# An antibody Fv on the strands of HypC

The binder covers a patch of HypC made mostly of β-strands, together with a short loop that joins two of them. Hydrophobic side chains lie among acidic and basic ones here, and one strand offers backbone groups for hydrogen bonding. HypC is a bacterial chaperone involved in hydrogenase assembly.

Target sequence: MCLAIPSKIIEIQGTLAKVSVDGVIRETSLALIDDAQIGDYVIVHAGFAISKLDEFAARQTLEDMRQILAADDARHLSSHTDA

Starting Fv: VH: QVQLQESGPGLVKPSETLSLTCTVSGGSMSSSNDYWGWIRQPPGKGLEWIGSIGVSGYTLYNPSLKSRVTISVDTSKNQFSLKMNSMTAADTAVYYCARGRLYPLGPGIYELGPFIDYWGQGTLVTVSS VL: QSALTQPPSVSGAPGQRVAISCTGSSANIGAGKRVHWYQQLPRTAPKLLIYGNDKRASGVPDRFSGSQSGTSASLVITGLQPEDEADYFCQSFDVRLEASVFGTGTKVTVL

Backbone model:
């Protein structure tokens, strides 16, 4: 799935970073962007940060995704047999 | 083998600032997968997480306490600290320092929410006029 | 801050089985976040008992086991021993609060 999920940078060592989304930490490369700081939100693709987002836009995107996933889970659960 | 020891005053007056230090021995504070935390327990009551800090300086705080809490780390001294301003009688508790470790989910993937594998012995802080 | 809900107390005779529930929400256990358990003997600091839902910490007897399903977790003690009389706390991570959360605590009494 080519979903652009905002991830928060929580650690930087050179061009390597750790990012967090919904409490899941992944290693990622910062080699493709400039001026990344701890606390910044980035879009990650194929293990690379490819762009930065401001915090407000990132939080809104994550909340929208959570609502979409919650709605999808409700449809998925209601399509399962109840017994 | 890792040992944690809280130090600081046992008595704080209302409205004053609590300052605690945790000294780490028998190990180092160099791992990026370790988080150094503070937990408190009012007498006869449950545990409340205050916050934690990674060696990178990334810090998480209990939202209900965030406005008056600062946690810092000094890896060169093997220490981390808690400052909590505007203390009230409701803040009387045993304060624990702790080492937490990130739970591994796979290669290079971890869960942010450390499990605590070492606790200090705790220090009672009483807030009294 | 939200807490994970535990029964205030459970009891059993030596040799019996007791179970302690830990009920969370869709923002923590229900979001797939691991549950960890701590044992606190009287007048001592807590110590790690179970981590990652079901893994025993070093030195923890196999009569202690953990599990997770849905928005809840469970700690089971089989073959209850007098030294198991303690307070037990669960812990998870809440993704909405971006915070660790503890359970309300359960006192286990050995009759």
């Amino acid at each position: 799935m080519c979903l652009a999920i905002p991830s928060k940078i929580i650690e930087i060592q050179g061009t390597l970073a750790k990012v967090s989304v919904d409490g899941v930490i992944r290693e990622t490369s910062l080699a493709l962007i400039d001026d990344a700081q701890i606390g910044d939100y980035v879009i990650v693709h194929a293990g690379f940060a490819i762009s930065k987002l401001d915090e407000f836009a990132a939080r809104q995107t994550l909340e929208d995704m959570r609502q979409i996933l919650a709605a999808d889970d409700a449809r998925h659960l209601s399509s399962h047999t109840d017994a | 083998q890792v040992q944690l020891q809280e130090s600081g005053p046992g008595l704080v007056k209302p409205s004053e600032t609590l300052s605690l230090t945790c000294t780490v021995s028998g190990g180092s504070m160099s791992s990026s997968n370790d988080y150094w935390g503070w937990i408190r327990q009012p007498p006869g009551k449950g545990l409340e997480w205050i916050g934690s800090i990674g060696v990178s300086g990334y810090t998480l705080y209990n939202p209900s306490l965030k406005s008056r809490v600062t946690i810092s780390v000094d890896t060169s001294k093997n220490q981390f600290s808690l400052k909590m301003n505007s203390m009230t009688a409701a803040d009387t508790a045993v304060y624990y320092c702790a080492r937490g470790r990130l739970y591994p989910l796979g290669p290079g993937i971890y869960e942010l929410g450390p499990f605590i594998d070492y606790w200090g012995q705790g220090t009672l802080v009483t807030v009294s006029s | 801050q939200s807490a994970l809900t535990q029964p205030p107390s459970v009891s059993g005779a030596p040799g019996q089985r007791v179970a302690i529930s830990c009920t969370g929400s869709s923002a923590n256990i229900g979001a797939g976040k691991r549950v960890h358990w701590y044992q606190q003997l009287p007048r001592t600091a807590p110590k790690l008992l179970i981590y990652g839902n079901d893994k025993r910490a070093s030195g923890v007897p196999d009569r202690f086991s953990g599990s997770q399903s849905g928005t809840s977790a469970s700690l089971v003690i089989t073959g209850l021993q007098p030294e198991d009389e303690a307070d037990y706390f669960c812990q998870s991570f809440d993704v909405r609060l971006e915070a660790s959360v503890f359970g309300t605590g359960t006192k286990v009494t050995v009759l």

All structures here are computed, and every change in binding is a prediction, not a measurement. Numbering runs sequentially along each chain, without an antibody numbering scheme. Binder residues are marked VH or VL, and residues without a chain label belong to HypC.

In the starting model, CDR-H3 lies along Gly23 to Arg26, with backbone hydrogen bonds from VH Tyr110 to Ile25 and from VH Leu112 to Gly23. CDR-H1 reaches Lys18, while CDR-H2 covers Lys8, Ile10 and Glu11. VL meets the loop at Asp22 and Gly23, and VL Glu98 forms a salt bridge with Lys8. This Fv begins as the best design so far.

## Lys18, Ile25 and Arg26

The first design carries VH p.Ser32Asp in CDR-H1 and is level with the starting Fv by the score. The serine hydrogen-bonds to Lys18, and the aspartate turns that contact into a salt bridge. However, it also rests against Glu11, bringing two negative charges close together. Attraction and repulsion plausibly cancel, which shows why a new charge has to be judged against all its neighbours. The serine stays.

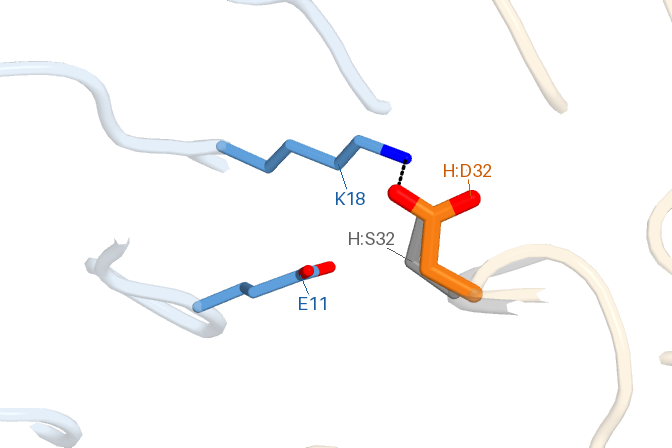
VH p.Ser32Asp beside Glu11 and Lys18, with the old side chain in gray, the new one in orange and target residues in blue. The close-ups each come from a single predicted structure, whose polar contacts are dashed; the text counts only contacts that most of the models share.

With VH p.Tyr110Asn in CDR-H3, the design again ties with the best design so far. Tyrosine both lies against Ile25 and shares a backbone hydrogen bond with it. The smaller, polar asparagine gives up the packing but keeps the bond, which needs no particular side chain. The ring's contact with Ile25 therefore seems to contribute little in this setting. The replacement is not kept.

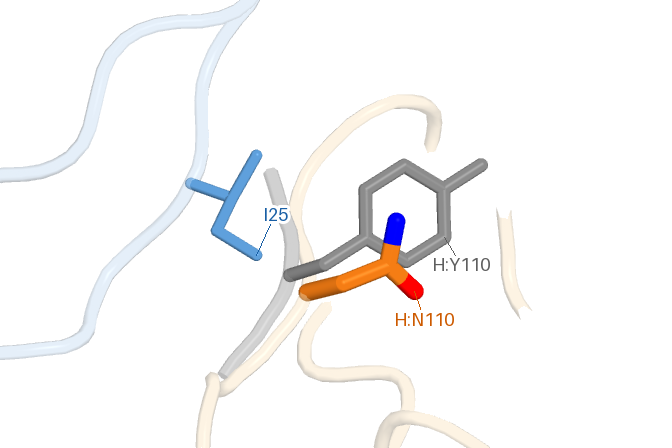
VH p.Tyr110Asn, shown with Ile25 of HypC.

Next door, VH p.Ile109Glu makes no appreciable difference to the score. Isoleucine leans on Arg26, and glutamate keeps that contact while adding a salt bridge. Elsewhere, VH Tyr58 loses its packing on Lys8 and VH Tyr110 its packing on Ile25. These losses may offset the gain, or the ion pair may barely repay the cost of taking two charges partly out of water. Isoleucine remains.

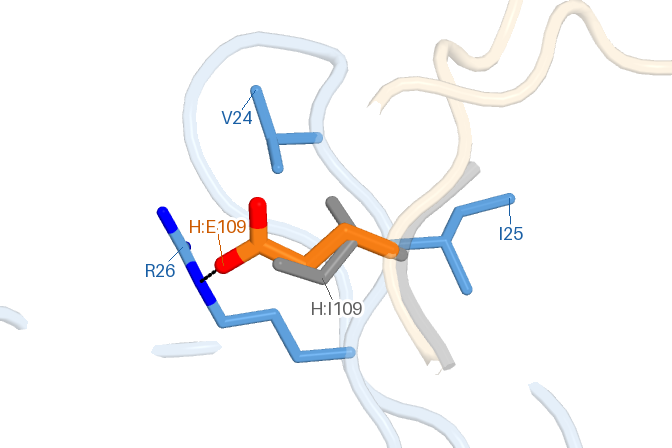
VH p.Ile109Glu near Val24, Ile25 and Arg26.

## Gly23 and Val24

In CDR-L3, VL p.Phe93Tyr gives a design on a par with the best design so far. Either ring rests on Gly23, whose lack of a side chain lets a flat aromatic group approach the backbone. The added hydroxyl finds no hydrogen-bonding partner on the target, so the two residues appear to do the same job. Phenylalanine is retained.

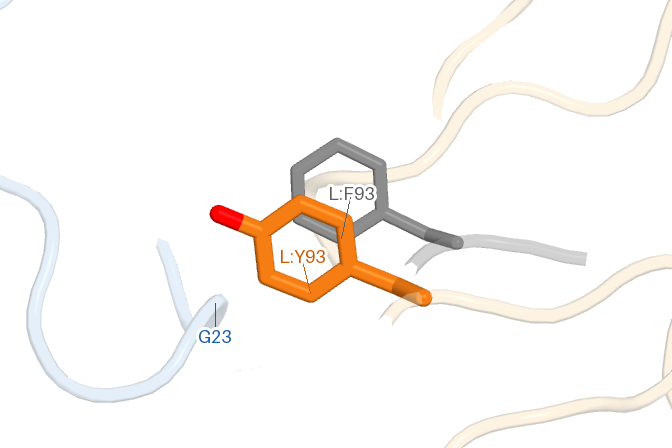
VL p.Phe93Tyr at Gly23 of HypC.

The score is also essentially unchanged by VH p.Leu105Tyr in CDR-H3. Leucine and tyrosine both offer a nonpolar surface to Val24, and the larger ring reaches no further target residue. Away from the site, VH Ser32 gains a hydrogen bond to Lys18 involving the backbone, and VH Tyr58 comes off Lys8. Extra bulk seems to bring no advantage here, and the replacement is dropped.

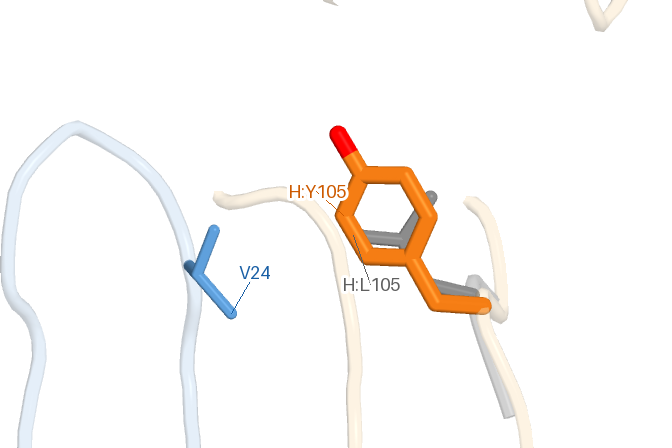
VH p.Leu105Tyr next to Val24.

## The flanks and rim of the patch

VH p.Ser56Gly, in CDR-H2, yields a design that matches the best design so far. The serine hydrogen-bonds to the backbone of Ile10 and touches Glu11. Glycine does neither and only grazes Ile38. The contacts alone do not explain why this costs nothing, although a hydrogen bond that water can replace is often worth little. The serine is left in place.

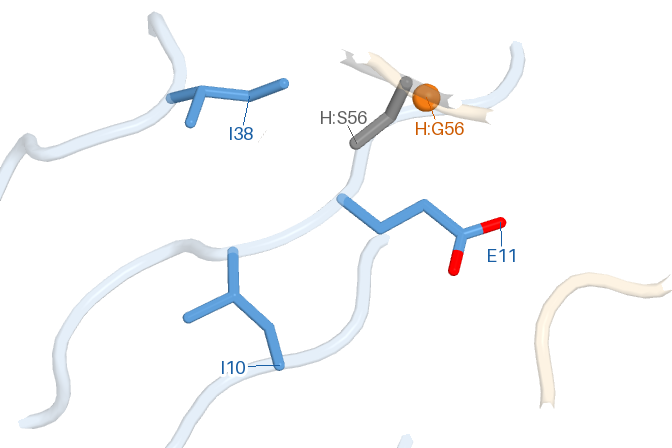
VH p.Ser56Gly among Ile10, Glu11 and Ile38.

A design with VL p.Arg96His in CDR-L3 is neither superior nor inferior by the score. The arginine just brushes Glu63, outside the main patch, without forming a salt bridge. The shorter, mostly uncharged histidine settles against Arg66 instead. One peripheral contact is exchanged for another, apparently of similar value, and histidine is not adopted.

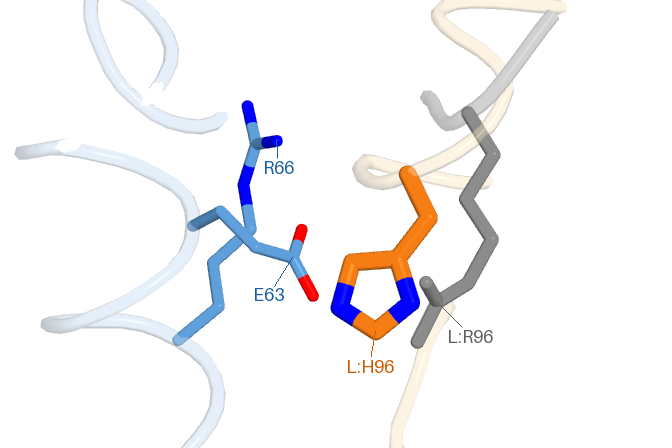
VL p.Arg96His, shown with Glu63 and Arg66.

Back in CDR-H3, VH p.Ile109Val comes out even with the best design so far. Valine is one carbon smaller than isoleucine but still reaches Arg26, while VH Tyr110 again loses its packing on Ile25. Isoleucine, glutamate and valine all touch the arginine and all fare alike, suggesting that this position is fairly indifferent to charge and to modest changes in size. Isoleucine stays.

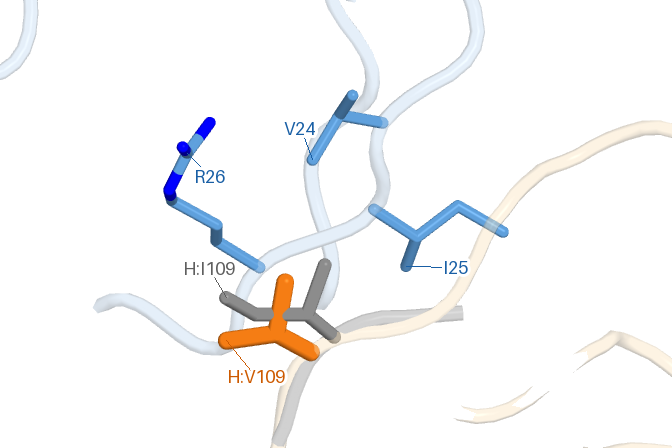
VH p.Ile109Val alongside Val24, Ile25 and Arg26.

For VH p.Tyr35Thr in CDR-H1, the result is another tie. The tyrosine makes only a glancing contact with Ile10, and the much shorter threonine has no consistent contact with HypC. VH Ser32 picks up the backbone hydrogen bond with Lys18. Despite its size, the ring probably carries little of the interface, and the best design so far is unchanged.

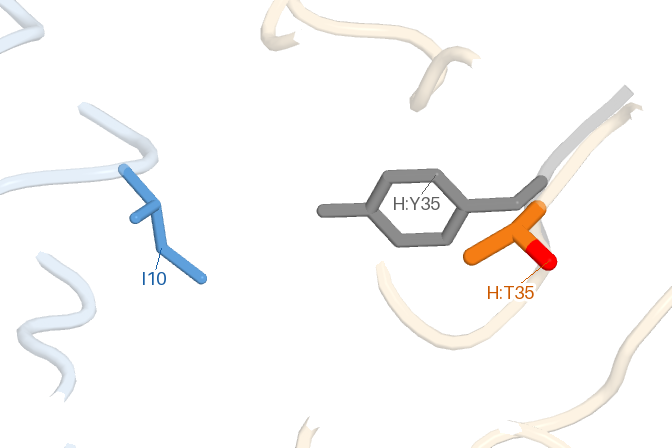
VH p.Tyr35Thr near Ile10.

Introducing VH p.Gly108Val into CDR-H3 leaves the score about where it was. The glycine lies just within reach of Ile25, Arg26 and Glu27, and valine skims only the first two. This part of the loop seems loosely enough placed to accept a small branched side chain without making use of it. Glycine is kept.

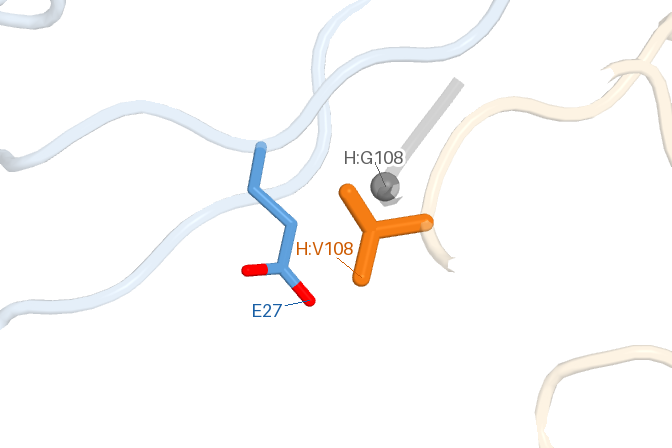
VH p.Gly108Val, shown with Glu27.

VL p.Arg96Thr likewise gives a design comparable to the best design so far. The arginine's faint contact with Glu63 disappears, and threonine finds no lasting partner on the target. Since arginine, histidine and threonine perform alike, this rim position probably adds little to predicted binding. The starting Fv is still the best design so far.

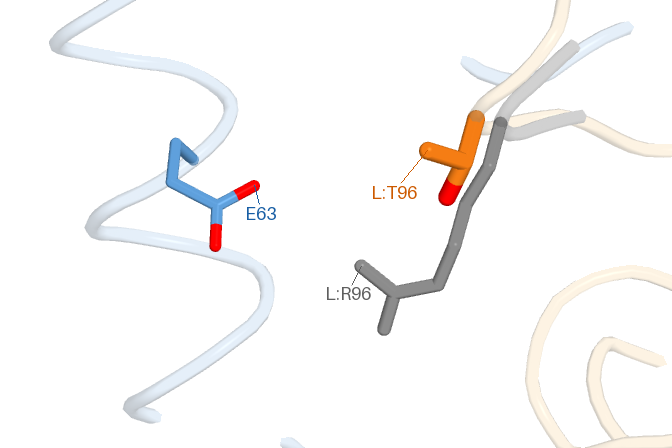
VL p.Arg96Thr and Glu63 of HypC.

## CDR-H3 along Gly23 to Glu27

The design carrying VH p.Leu112Gly is superior by the score and becomes the best design so far. Leucine presses against Gly23 and Ile25 and shares a backbone hydrogen bond with Gly23. Glycine keeps only the bond. The wider interface rearranges as well: VH Tyr110 moves its packing from Ile25 to Glu27, and VH Ser32 gains the backbone hydrogen bond with Lys18. Lys8 loses both the packing of VH Tyr58 and the salt bridge from VL Glu98.

Removing a hydrophobic contact would usually be expected to weaken binding. One reading is that leucine is too bulky for this spot, and that without it the loop can settle differently along the strand. VH Gly112 is carried forward.

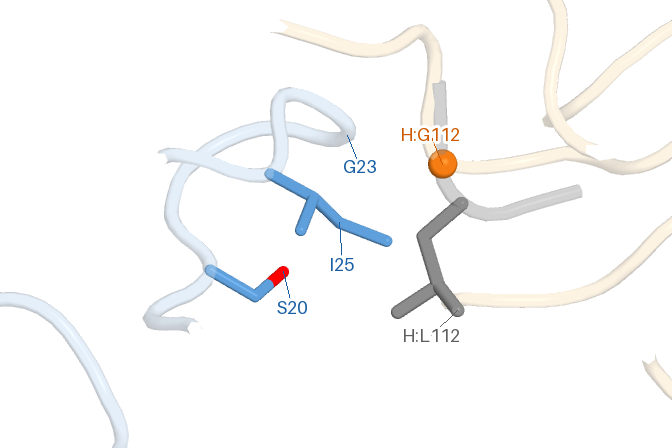
VH p.Leu112Gly near Ser20, Gly23 and Ile25.

On that background, VH p.Gly112Pro is level with the best design so far. Proline has no amide hydrogen to donate, and the backbone hydrogen bond with Gly23 goes, while its compact ring lies against Gly23 and Ile25. Around the same loop, VL Lys33 loses its hydrogen bond to the Asp22 backbone and VL Phe93 leaves Gly23. On the other flank, VH Ser32 loses its backbone bond with Lys18 but touches Glu11, and VH Ser56 gains hydrogen bonds to Glu11 and the Ile12 backbone.

These exchanges seem to balance. Glycine and proline differ greatly in flexibility but are both smaller than leucine, which supports size as the relevant property. Glycine stays.

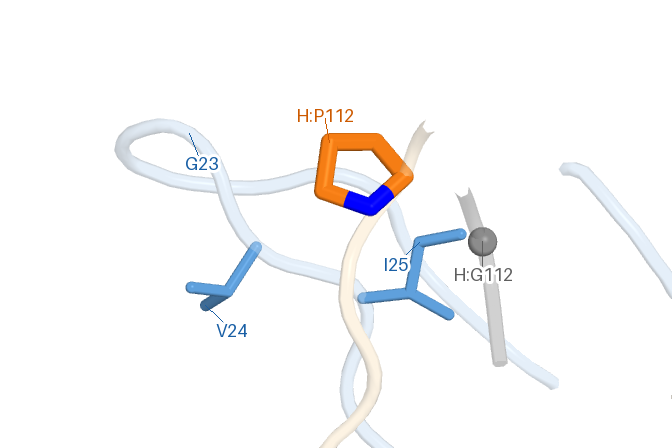
VH p.Gly112Pro beside Gly23, Val24 and Ile25.

By the score, VH p.Gly108Tyr is inferior to the best design so far. With VH Gly112 present, VH Gly108 now shares a backbone hydrogen bond with Glu27. Tyrosine preserves this bond and adds packing against Glu27, while VH Ser56 gains a hydrogen bond to Glu11 and VH Tyr58 comes to rest on that same residue.

These added contacts do not explain the decline. A large ring may strain a loop that now sits close to the strand, or hinder hydration of the Glu27 carboxylate. The valine tolerated earlier is smaller and was tried where the contact was looser. The tyrosine is discarded.

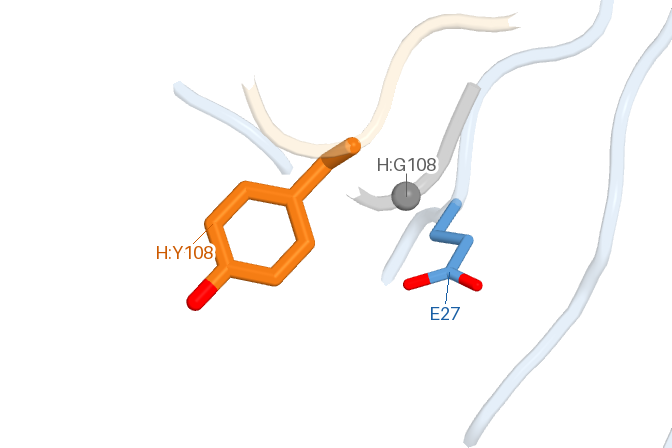
VH p.Gly108Tyr at Glu27 of HypC.

With VH p.Glu111Asp, the design is superior by the score and takes over as the best design so far. The replacement keeps the negative charge and shortens the side chain by one methylene. Glutamate only grazes Gly23, and aspartate is similarly slight in its contact with Gly23 and Ile25. The clearer changes lie elsewhere: VH Ser32 packs against Glu11 and gives up its backbone bond with Lys18, VH Ser56 hydrogen-bonds to Glu11, and VH Tyr58 returns to Lys8.

The benefit is probably indirect, perhaps through the shape of CDR-H3. The new bond to Glu11 is unlikely to account for it alone, since it also appears in the level VH Pro112 design and the inferior VH Tyr108 design.

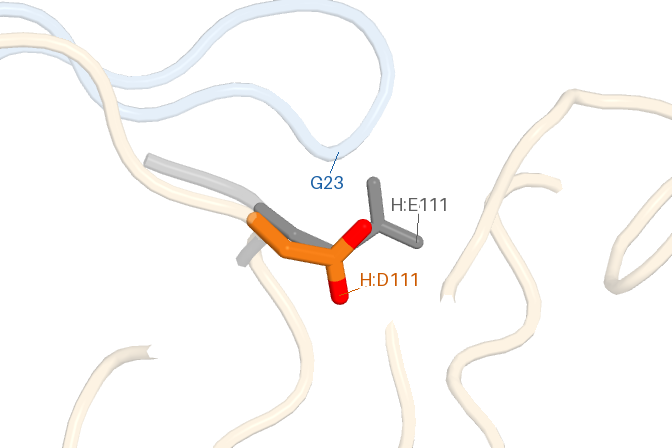
VH p.Glu111Asp near Gly23.

## The whole interface

The best design overall carries VH p.Glu111Asp + p.Leu112Gly, with VL unchanged. It is far superior to the starting Fv by the score, although confidence in its modelled interface is only moderate.

Final Fv: VH: QVQLQESGPGLVKPSETLSLTCTVSGGSMSSSNDYWGWIRQPPGKGLEWIGSIGVSGYTLYNPSLKSRVTISVDTSKNQFSLKMNSMTAADTAVYYCARGRLYPLGPGIYDGGPFIDYWGQGTLVTVSS VL: QSALTQPPSVSGAPGQRVAISCTGSSANIGAGKRVHWYQQLPRTAPKLLIYGNDKRASGVPDRFSGSQSGTSASLVITGLQPEDEADYFCQSFDVRLEASVFGTGTKVTVL

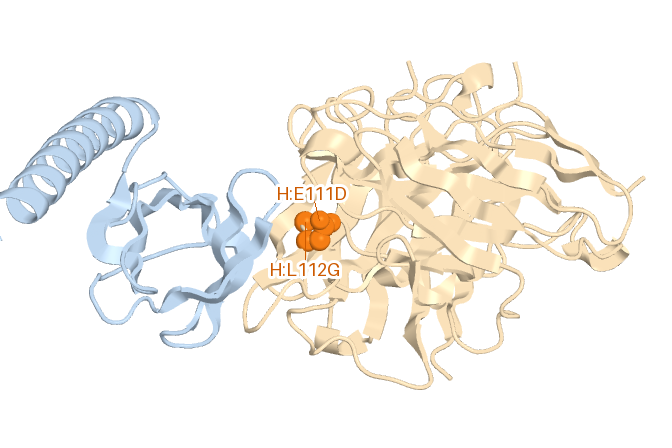
The final complex, with HypC in pale blue, the Fv in pale orange and the side chains that differ from the start as orange spheres.

The predictions favor a CDR-H3 that runs along the HypC strand, with backbone hydrogen bonds from VH Gly108 to Glu27, VH Tyr110 to Ile25 and VH Gly112 to Gly23. They favor a compact residue at VH 112, either glycine or proline, and, alongside that glycine, aspartate over glutamate at VH 111. Nonpolar surfaces cover the strand: VH Leu102 and VH Tyr110 both lie against Ile25 and Lys18, the tyrosine also packs against and hydrogen-bonds to Glu27, and VH Ile109 meets Arg26.

On one flank, the model has small polar side chains at VH 32, 33 and 56 serving Lys18 and Glu11, while the ring of VH Tyr58 spans Lys8, Ile10 and Ile38. On the other, VL Lys33, VL Phe93 and VL Val95 enclose the loop at Asp22 and Gly23, where either phenylalanine or tyrosine suits VL 93. VH 33, 58 and 102 and VL 33 and 95 were never varied, so their roles rest on modelled contacts alone.

The predictions argue against leucine's bulk at VH 112, and against a large ring at VH 108 once that residue pairs with Glu27. They show no reward for adding salt bridges to Lys18 or Arg26, or for the replacements tried at the rim. What they favor most is trimming side chains at VH 111 and 112, where CDR-H3 passes Gly23 and Ile25.